Client: The target is the TlpA family protein disulfide reductase from Vibrio vulnificus: MSKYITLLLLSSVSIASECPTPDGFIEADNRLAWAYPTAKPVTLINLWAVWCPPCLKELPMLDNIATNSHYAIETIHIGNNPEAVENTFTKLEVKHLTKTIESNFNLLYDWGFQGLPATMVVINGSVRYGYAGYIRNNGKEVAQWLECLDSRYKEKT

The starting nanobody is: DVQLVESGGGLVQAGGSLGLSCAASGTDAEFDYMGWYRQAPGKQREMVATSATDDTTYYADSAKGRFTISRDNAKNTVYLQMNSLKPEDTAVYYCNYSGIGPNGYMLIYWGQGTQVTVSS

Predicted complex (target, then binder):
Amino acid sequence: MSKYITLLLLSSVSIASECPTPDGFIEADNRLAWAYPTAKPVTLINLWAVWCPPCLKELPMLDNIATNSHYAIETIHIGNNPEAVENTFTKLEVKHLTKTIESNFNLLYDWGFQGLPATMVVINGSVRYGYAGYIRNNGKEVAQWLECLDSRYKEKT
Amino acid sequence: DVQLVESGGGLVQAGGSLGLSCAASGTDAEFDYMGWYRQAPGKQREMVATSATDDTTYYADSAKGRFTISRDNAKNTVYLQMNSLKPEDTAVYYCNYSGIGPNGYMLIYWGQGTQVTVSS
Repeated sequence: MSKYITLLLLSSVSIASECPTPDGFIEADNRLAWAYPTAKPVTLINLWAVWCPPCLKELPMLDNIATNSHYAIETIHIGNNPEAVENTFTKLEVKHLTKTIESNFNLLYDWGFQGLPATMVVINGSVRYGYAGYIRNNGKEVAQWLECLDSRYKEKT
Repeated sequence: DVQLVESGGGLVQAGGSLGLSCAASGTDAEFDYMGWYRQAPGKQREMVATSATDDTTYYADSAKGRFTISRDNAKNTVYLQMNSLKPEDTAVYYCNYSGIGPNGYMLIYWGQGTQVTVSS
């Protein structure tokens, strides 16, 4: 390490720090292949339910940052309640998030969560980060982070 | 660990009534949700009714006016009184528990289910 161009001591891992991970997001040990198409190379997937108050509390923040074109924000409702999802989005004035429904609760566990809300960040089809619980960070920090990730990990075409 | 003990269920004629109950143990949340979901053969699991610690209740449209959810917070037990039962109410009924935990993370627990069969 210190044997080459000593200045690098600083260094070695400096590239890894260029997109500092917000508090609470944990890098995934097993990089699960994401089974569904994503709209952008960097996509945040939020798992929620209509009966989950902390889930509802964070939806407006996610909706606000979903207008950025560099990444995608998607939601998946756990449980087959399409009318309730529609009513919830209308009540919260959510306009930019997906209304995808997944009725199979076992997938929540397969994705490594025991509850809700739960968030994954998928990069180039691989689950790279997770967050269990209510995201305590404001939307600005999360948005800047996702933009940074888009710049770093965008696939060559 | 949260444990859920369901009771009730069985066979009943159309127009009849059944009561379900579910006792939770191992809980430590100050605010939680207990409720009932059901799954008919070949269908997805759907909410029937849910009750919060403050007795706020949520009902599916199919349950309103016929079913009543209630809870006894001292016994940590939720009840579902089902009246005017119809053949389409035939399903496995599952107790559900979820408490608001640290950092707003709501762990989800399920009972093993109890069969309700409504004959025509």

Consultant: Every structure and binding outcome discussed here is a computed prediction, not a measurement.

Client: Numbering each chain sequentially, tell me whether mutating the binder's Gly104 to Arg affects binding.

Consultant: It seems to: predicted binding weakens. This CDR3 glycine only grazes the target. Arginine rests against target Pro54 but brings its positive charge near target Lys57, so repulsion is the likely cost.

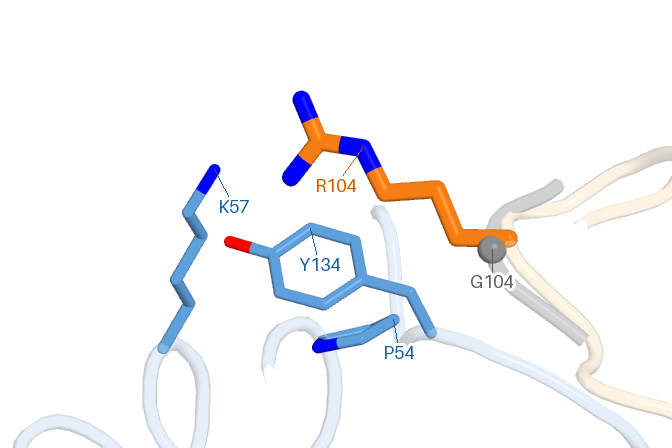
Gly104 to Arg, with the old residue gray, the new one orange, and target Pro54, Lys57 and Tyr134 blue. Throughout, dashed lines are the polar contacts of just the one model drawn; the text follows the consensus of the predictions, so the two can differ.

Client: Comment on whether Gly104 to Ile with Ile108 to Leu favours or disfavours binding.

Consultant: The pair disfavours predicted binding. Ile104 meets target Pro54 and Tyr134, forming a backbone hydrogen bond with the latter. Further along CDR3, Leu108 picks up target Phe105 but loses Trp51 and Leu116. Neither mutation can be blamed alone.

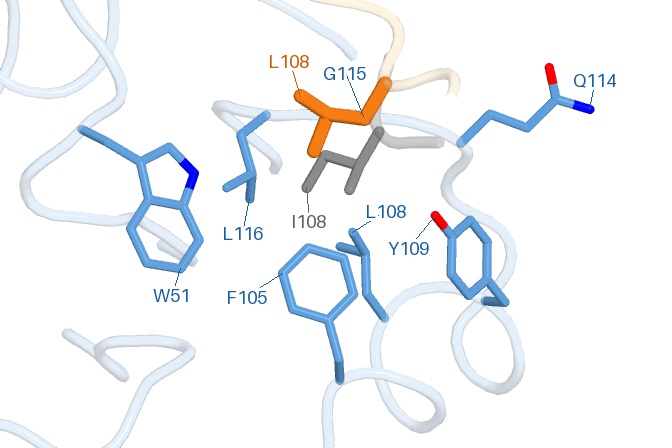
Ile108 to Leu beside target Trp51, Phe105 and Leu116.

Client: Say whether Ile108 to Ser hurts or helps.

Consultant: It hurts predicted binding badly. Isoleucine nestles against target Trp51, Gly115 and Leu116, and a small polar serine probably cannot cover that greasy patch. The mutant has no reliable placement, so its contacts are unknown.

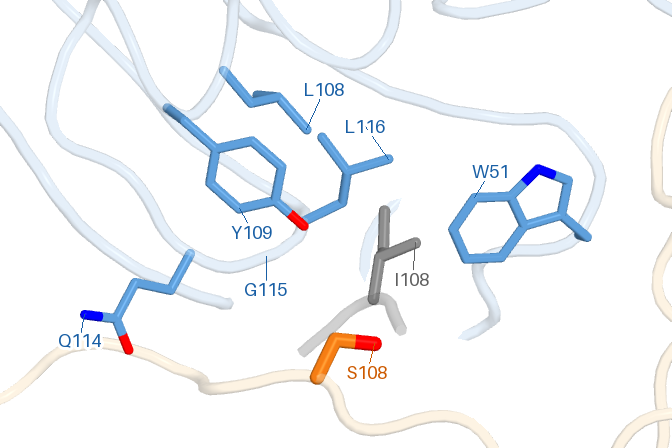
Ile108 to Ser beside target Trp51, Gly115 and Leu116.

Client: Is Met106 to Tyr with Leu107 to His tolerated without loss of affinity?

Consultant: No, predicted affinity falls sharply. In the running best's CDR3, Met106 lies across target Trp51, Cys52, Pro53 and Pro54, while Leu107 touches target Gln114. No convincing complex emerges for the mutant. A rigid ring may fit poorly where methionine bends, though the histidine could also be responsible.

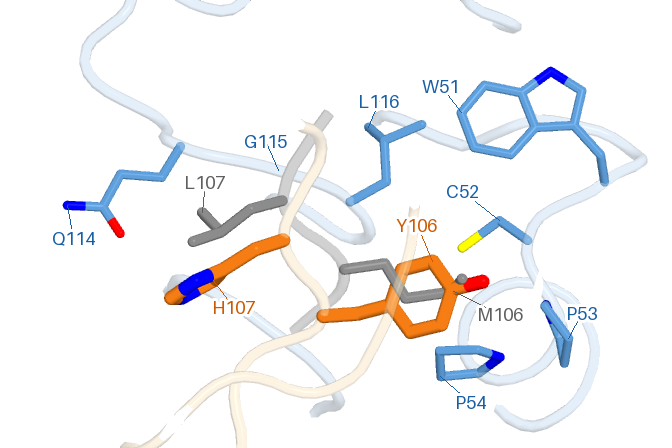
Met106 to Tyr and Leu107 to His, with target Trp51, Pro53 and Gln114.

Client: Tell me whether Tyr105 to Val affects binding.

Consultant: It seems to: modelled binding weakens greatly. This CDR3 tyrosine covers target Gly115, Leu116, Ala132 and Gly133 and hydrogen bonds to the target backbone at Gln114 and Gly115. Valine presumably lacks the reach for either job, and the mutant's position is uncertain.

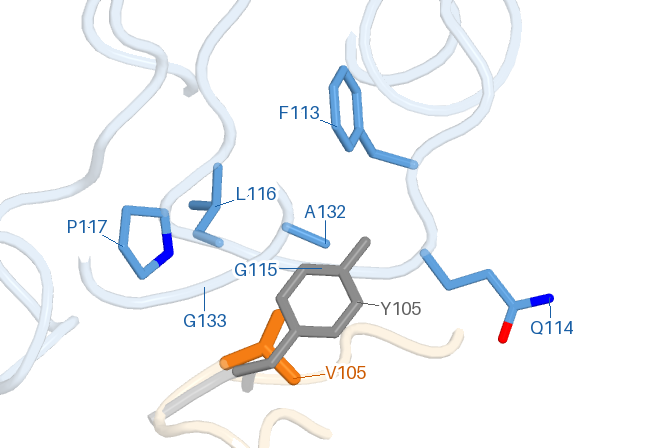
Tyr105 to Val among target Gln114, Gly115, Leu116 and Ala132.

Client: Comment on whether Gly104 to Asp favours or disfavours binding.

Consultant: It favours predicted binding, and this mutant replaces the starting design as the running best. Where glycine made scant contact, aspartate touches target Pro54 and Tyr134 and forms salt bridges with Lys57 and Arg136. Given arginine's opposite result, this site appears to prefer negative charge.

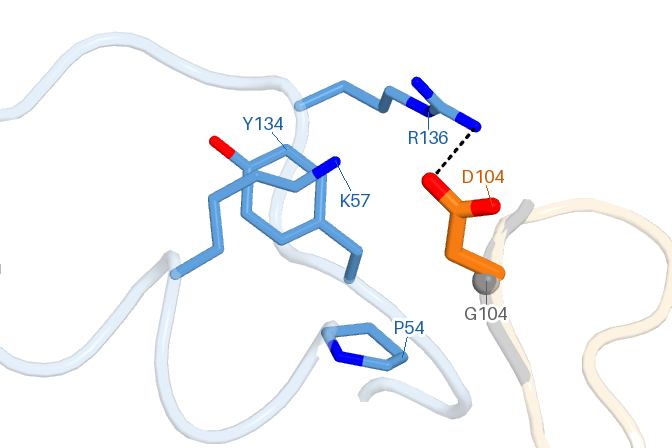
Gly104 to Asp with target Pro54, Lys57, Tyr134 and Arg136.

Client: Say whether Ser98 to Gly with Asp104 to Val hurts or helps.

Consultant: It hurts computed binding severely. In CDR3, Ser98 touches target Trp51, whereas glycine holds no lasting contact. Val104 still meets target Pro54 and Tyr134 but cannot form the salt bridges. Either loss could matter.

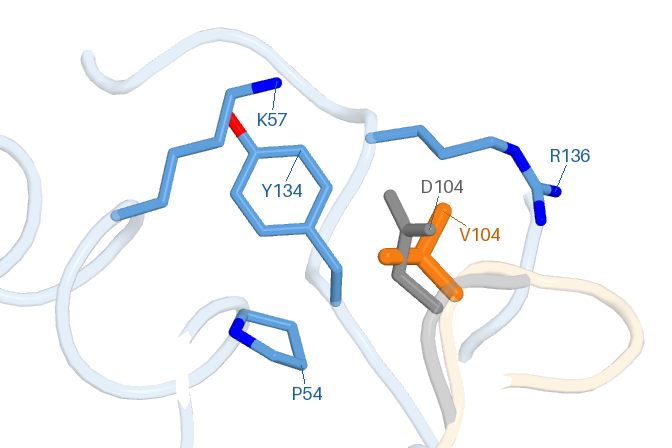
Asp104 to Val with target Pro54, Lys57, Tyr134 and Arg136.

Client: Is Asp104 to Gly with Met106 to Phe tolerated without loss of affinity?

Consultant: No, the expected loss is large, and the mutant cannot be placed with confidence. Glycine removes the charge that paired with target Lys57 and Arg136, and phenylalanine may not fit methionine's place by target Cys52 and Pro53. Their effects cannot be separated.

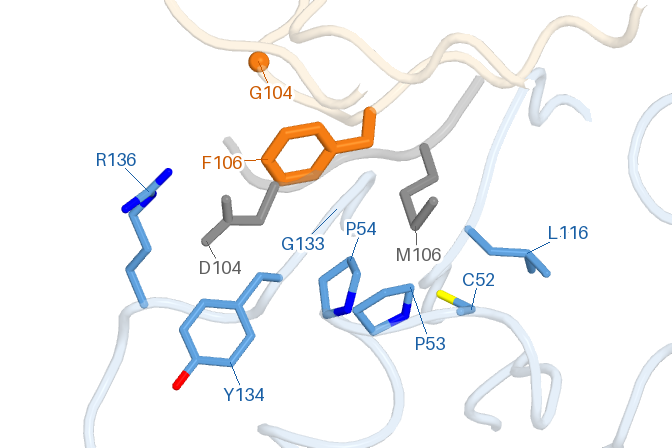
Asp104 to Gly and Met106 to Phe, with target Cys52, Pro53, Pro54 and Arg136.

Client: Tell me whether Asn103 to Glu affects binding.

Consultant: It doesn't appear to in the prediction, so Asn103 stays. This CDR3 position trades a hydrogen bond to target Arg136 for a salt bridge and keeps its backbone bond to Tyr134. Its hydrogen bond to target Ala132 disappears, as does one from binder Gln44 to target Ser103, perhaps cancelling any gain.

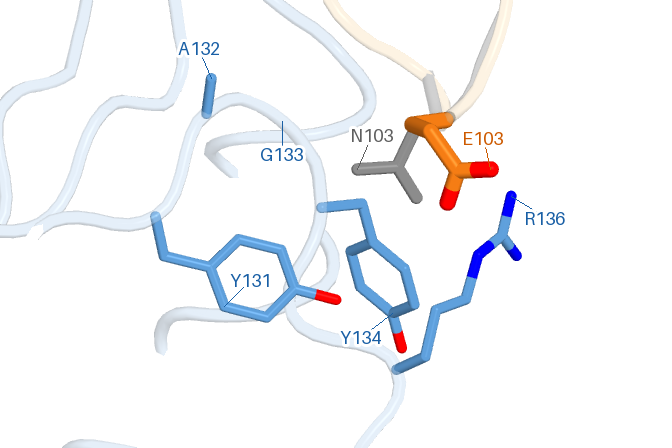
Asn103 to Glu near target Ala132, Tyr134 and Arg136.

Client: Comment on whether Tyr105 to Asp favours or disfavours binding.

Consultant: It strongly disfavours predicted binding, leaving no trustworthy bound arrangement. The ring that lay against target Leu116 and Ala132 gives way to a short, charged group, which is probably costly to bury there.

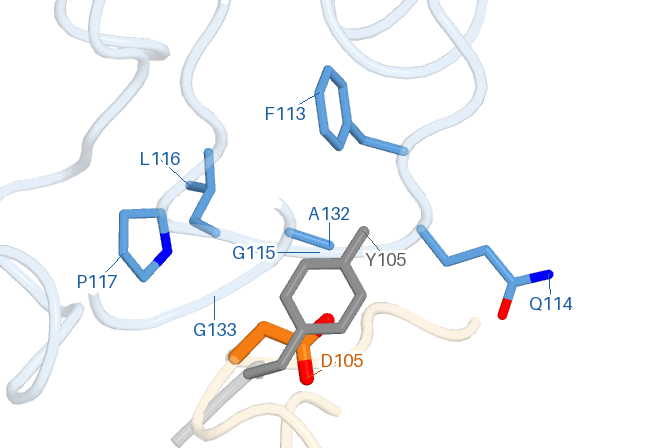
Tyr105 to Asp among target Gly115, Leu116 and Ala132.

Client: Say whether Tyr105 to Phe hurts or helps.

Consultant: It hurts modelled binding. The ring keeps its packing and adds target Pro117, but the hydrogen bonds to the Gln114 and Gly115 backbone vanish. Binder Asn103 also loses its bonds to target Ala132 and Arg136. The hydroxyl therefore seems to help anchor the loop.

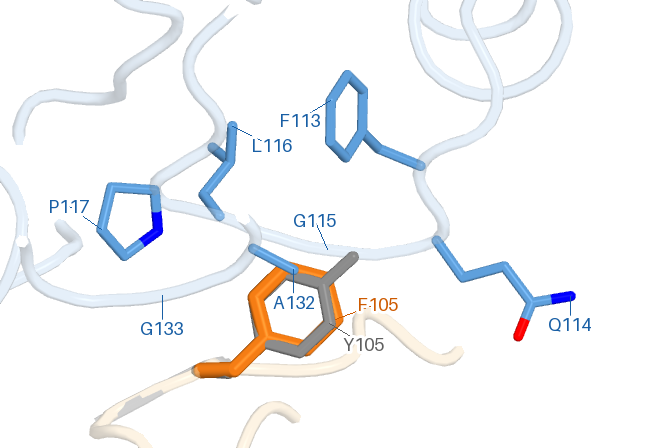
Tyr105 to Phe among target Gln114, Gly115 and Pro117.

Client: Is Ile108 to Val tolerated without loss of affinity?

Consultant: No, predicted affinity is lost. Valine retains target Phe105 and the backbone bond to Gln114, but no longer packs against Trp51, Gly115 or Leu116. Being one carbon smaller apparently leaves the patch underfilled.

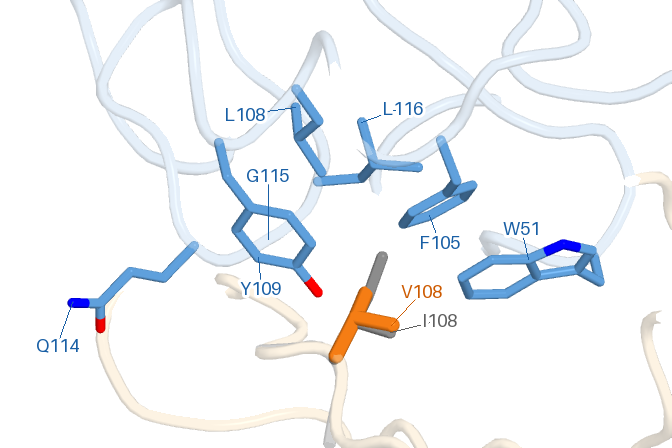
Ile108 to Val beside target Trp51, Phe105, Gly115 and Leu116.

Client: Tell me whether Ser98 to Ala affects binding.

Consultant: It seems to: predicted binding improves, and Ala98 joins Asp104 in the running best. Both serine and alanine touch target Trp51, and binder Gln44 loses its bond to target Ser103, so the contacts don't explain the gain. A methyl group may simply suit the tryptophan ring better than a hydroxyl.

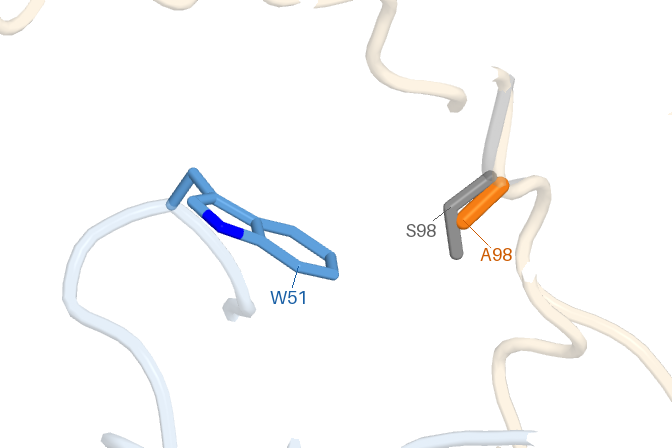
Ser98 to Ala beside target Trp51.

Client: Comment on whether Leu107 to Phe with Ile108 to Phe favours or disfavours binding.

Consultant: The pair disfavours computed binding. Position 107 still touches target Gln114, and the ring at 108 adds the target's Leu108 and Gln114. However, binder Met47 and Tyr58 part from target Asn81 and Ala84, suggesting that the added bulk shifts the nanobody.

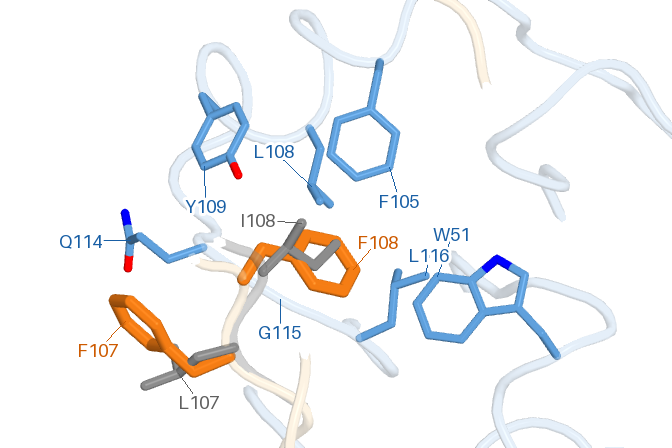
Leu107 to Phe and Ile108 to Phe, with target Trp51, Phe105, Leu108 and Gln114.

Client: Say whether Phe31 to Tyr hurts or helps.

Consultant: Neither, by prediction, so Phe31 stays. Either ring in this CDR1 position rests on target Pro53, and the hydroxyl finds no partner. Binder Met47 leaves target Asn81, and binder Asp61 and Lys64 leave target Glu83, with no evident net effect.

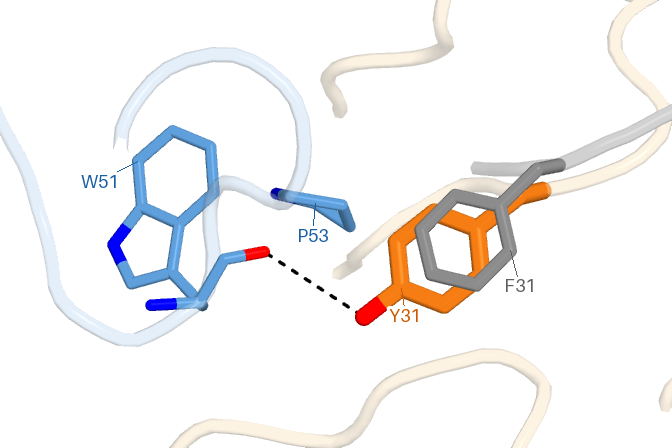
Phe31 to Tyr near target Trp51 and Pro53.

Client: Is Ile108 to Phe alone tolerated without loss of affinity?

Consultant: No, expected affinity drops. The ring keeps isoleucine's partners and adds target Leu108, but contacts rearrange elsewhere: binder Tyr33 and Arg45 gain hydrogen bonds, while Phe31, Met47 and Tyr58 lose packing. An oversized side chain probably reseats the binder, which could also account for the double phenylalanine mutant.

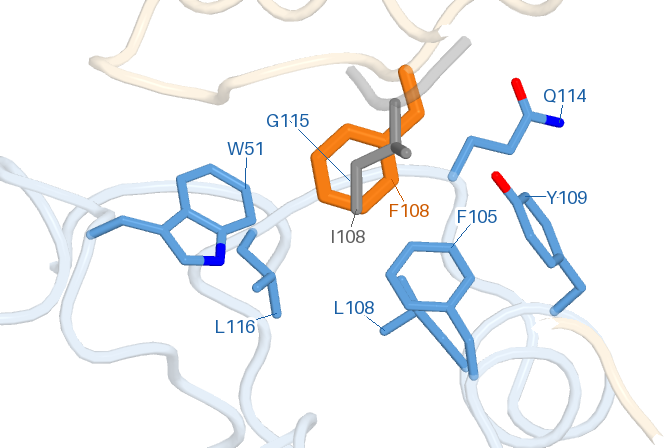
Ile108 to Phe beside target Trp51, Phe105, Leu108 and Leu116.

Client: Tell me whether Asp28 to Ile with Tyr33 to Ala affects binding.

Consultant: It seems to: predicted binding improves, and both CDR1 mutations are kept. Position 28 has no stable target contact before or after, and position 33 touches target Trp51 either way. The contacts don't explain the gain, and neither mutation can take sole credit.

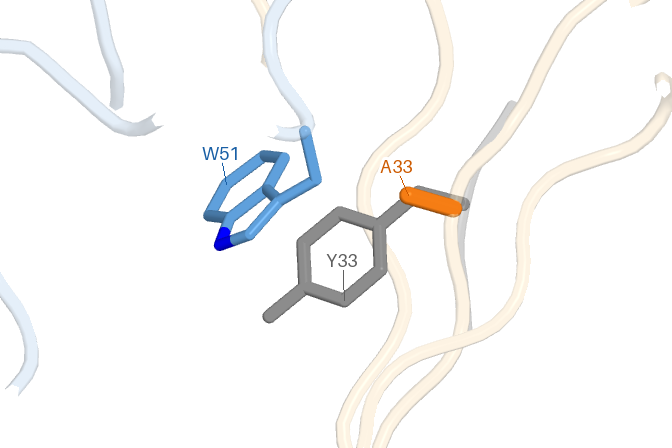
Tyr33 to Ala beside target Trp51.

Client: Which design is best overall?

Consultant: The one carrying Asp28 to Ile, Tyr33 to Ala, Ser98 to Ala and Gly104 to Asp. Its interface is confidently modelled, and it is predicted to bind far better than the start: DVQLVESGGGLVQAGGSLGLSCAASGTIAEFDAMGWYRQAPGKQREMVATSATDDTTYYADSAKGRFTISRDNAKNTVYLQMNSLKPEDTAVYYCNYAGIGPNDYMLIYWGQGTQVTVSS

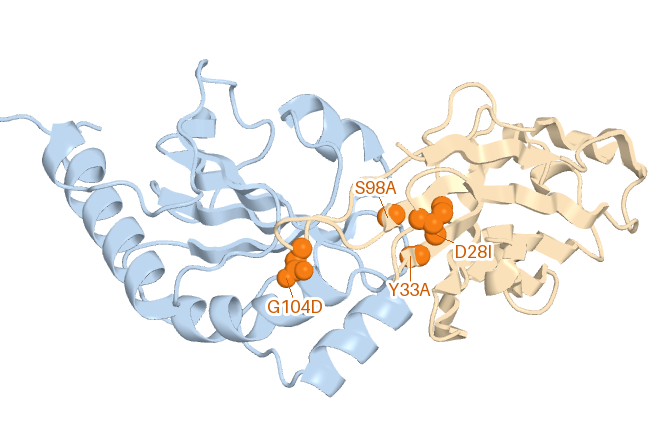
The final complex, with the target pale blue, the binder pale orange and the mutated side chains as orange spheres.

Client: What does this target want from a binder?

Consultant: The predictions favour an interface carried by CDR3, with backbone hydrogen bonds from binder positions 103, 106 and 108 to target Tyr134, Leu116 and Gln114. They favour aspartate at 104, between target Lys57 and Arg136, and tyrosine at 105, supplying both ring and hydroxyl. Around target Trp51 they prefer alanine at 98 and isoleucine at 108. Met106 is worth keeping, and Ile28 with Ala33 worth adopting, though the evidence for those comes only from paired mutations. Positions 31 and 103 accept tyrosine and glutamate respectively, without benefit.

The predictions argue against positive charge at binder position 104, against valine, aspartate or even phenylalanine at 105, against shrinking or enlarging 108, and, less certainly, against rings at 106.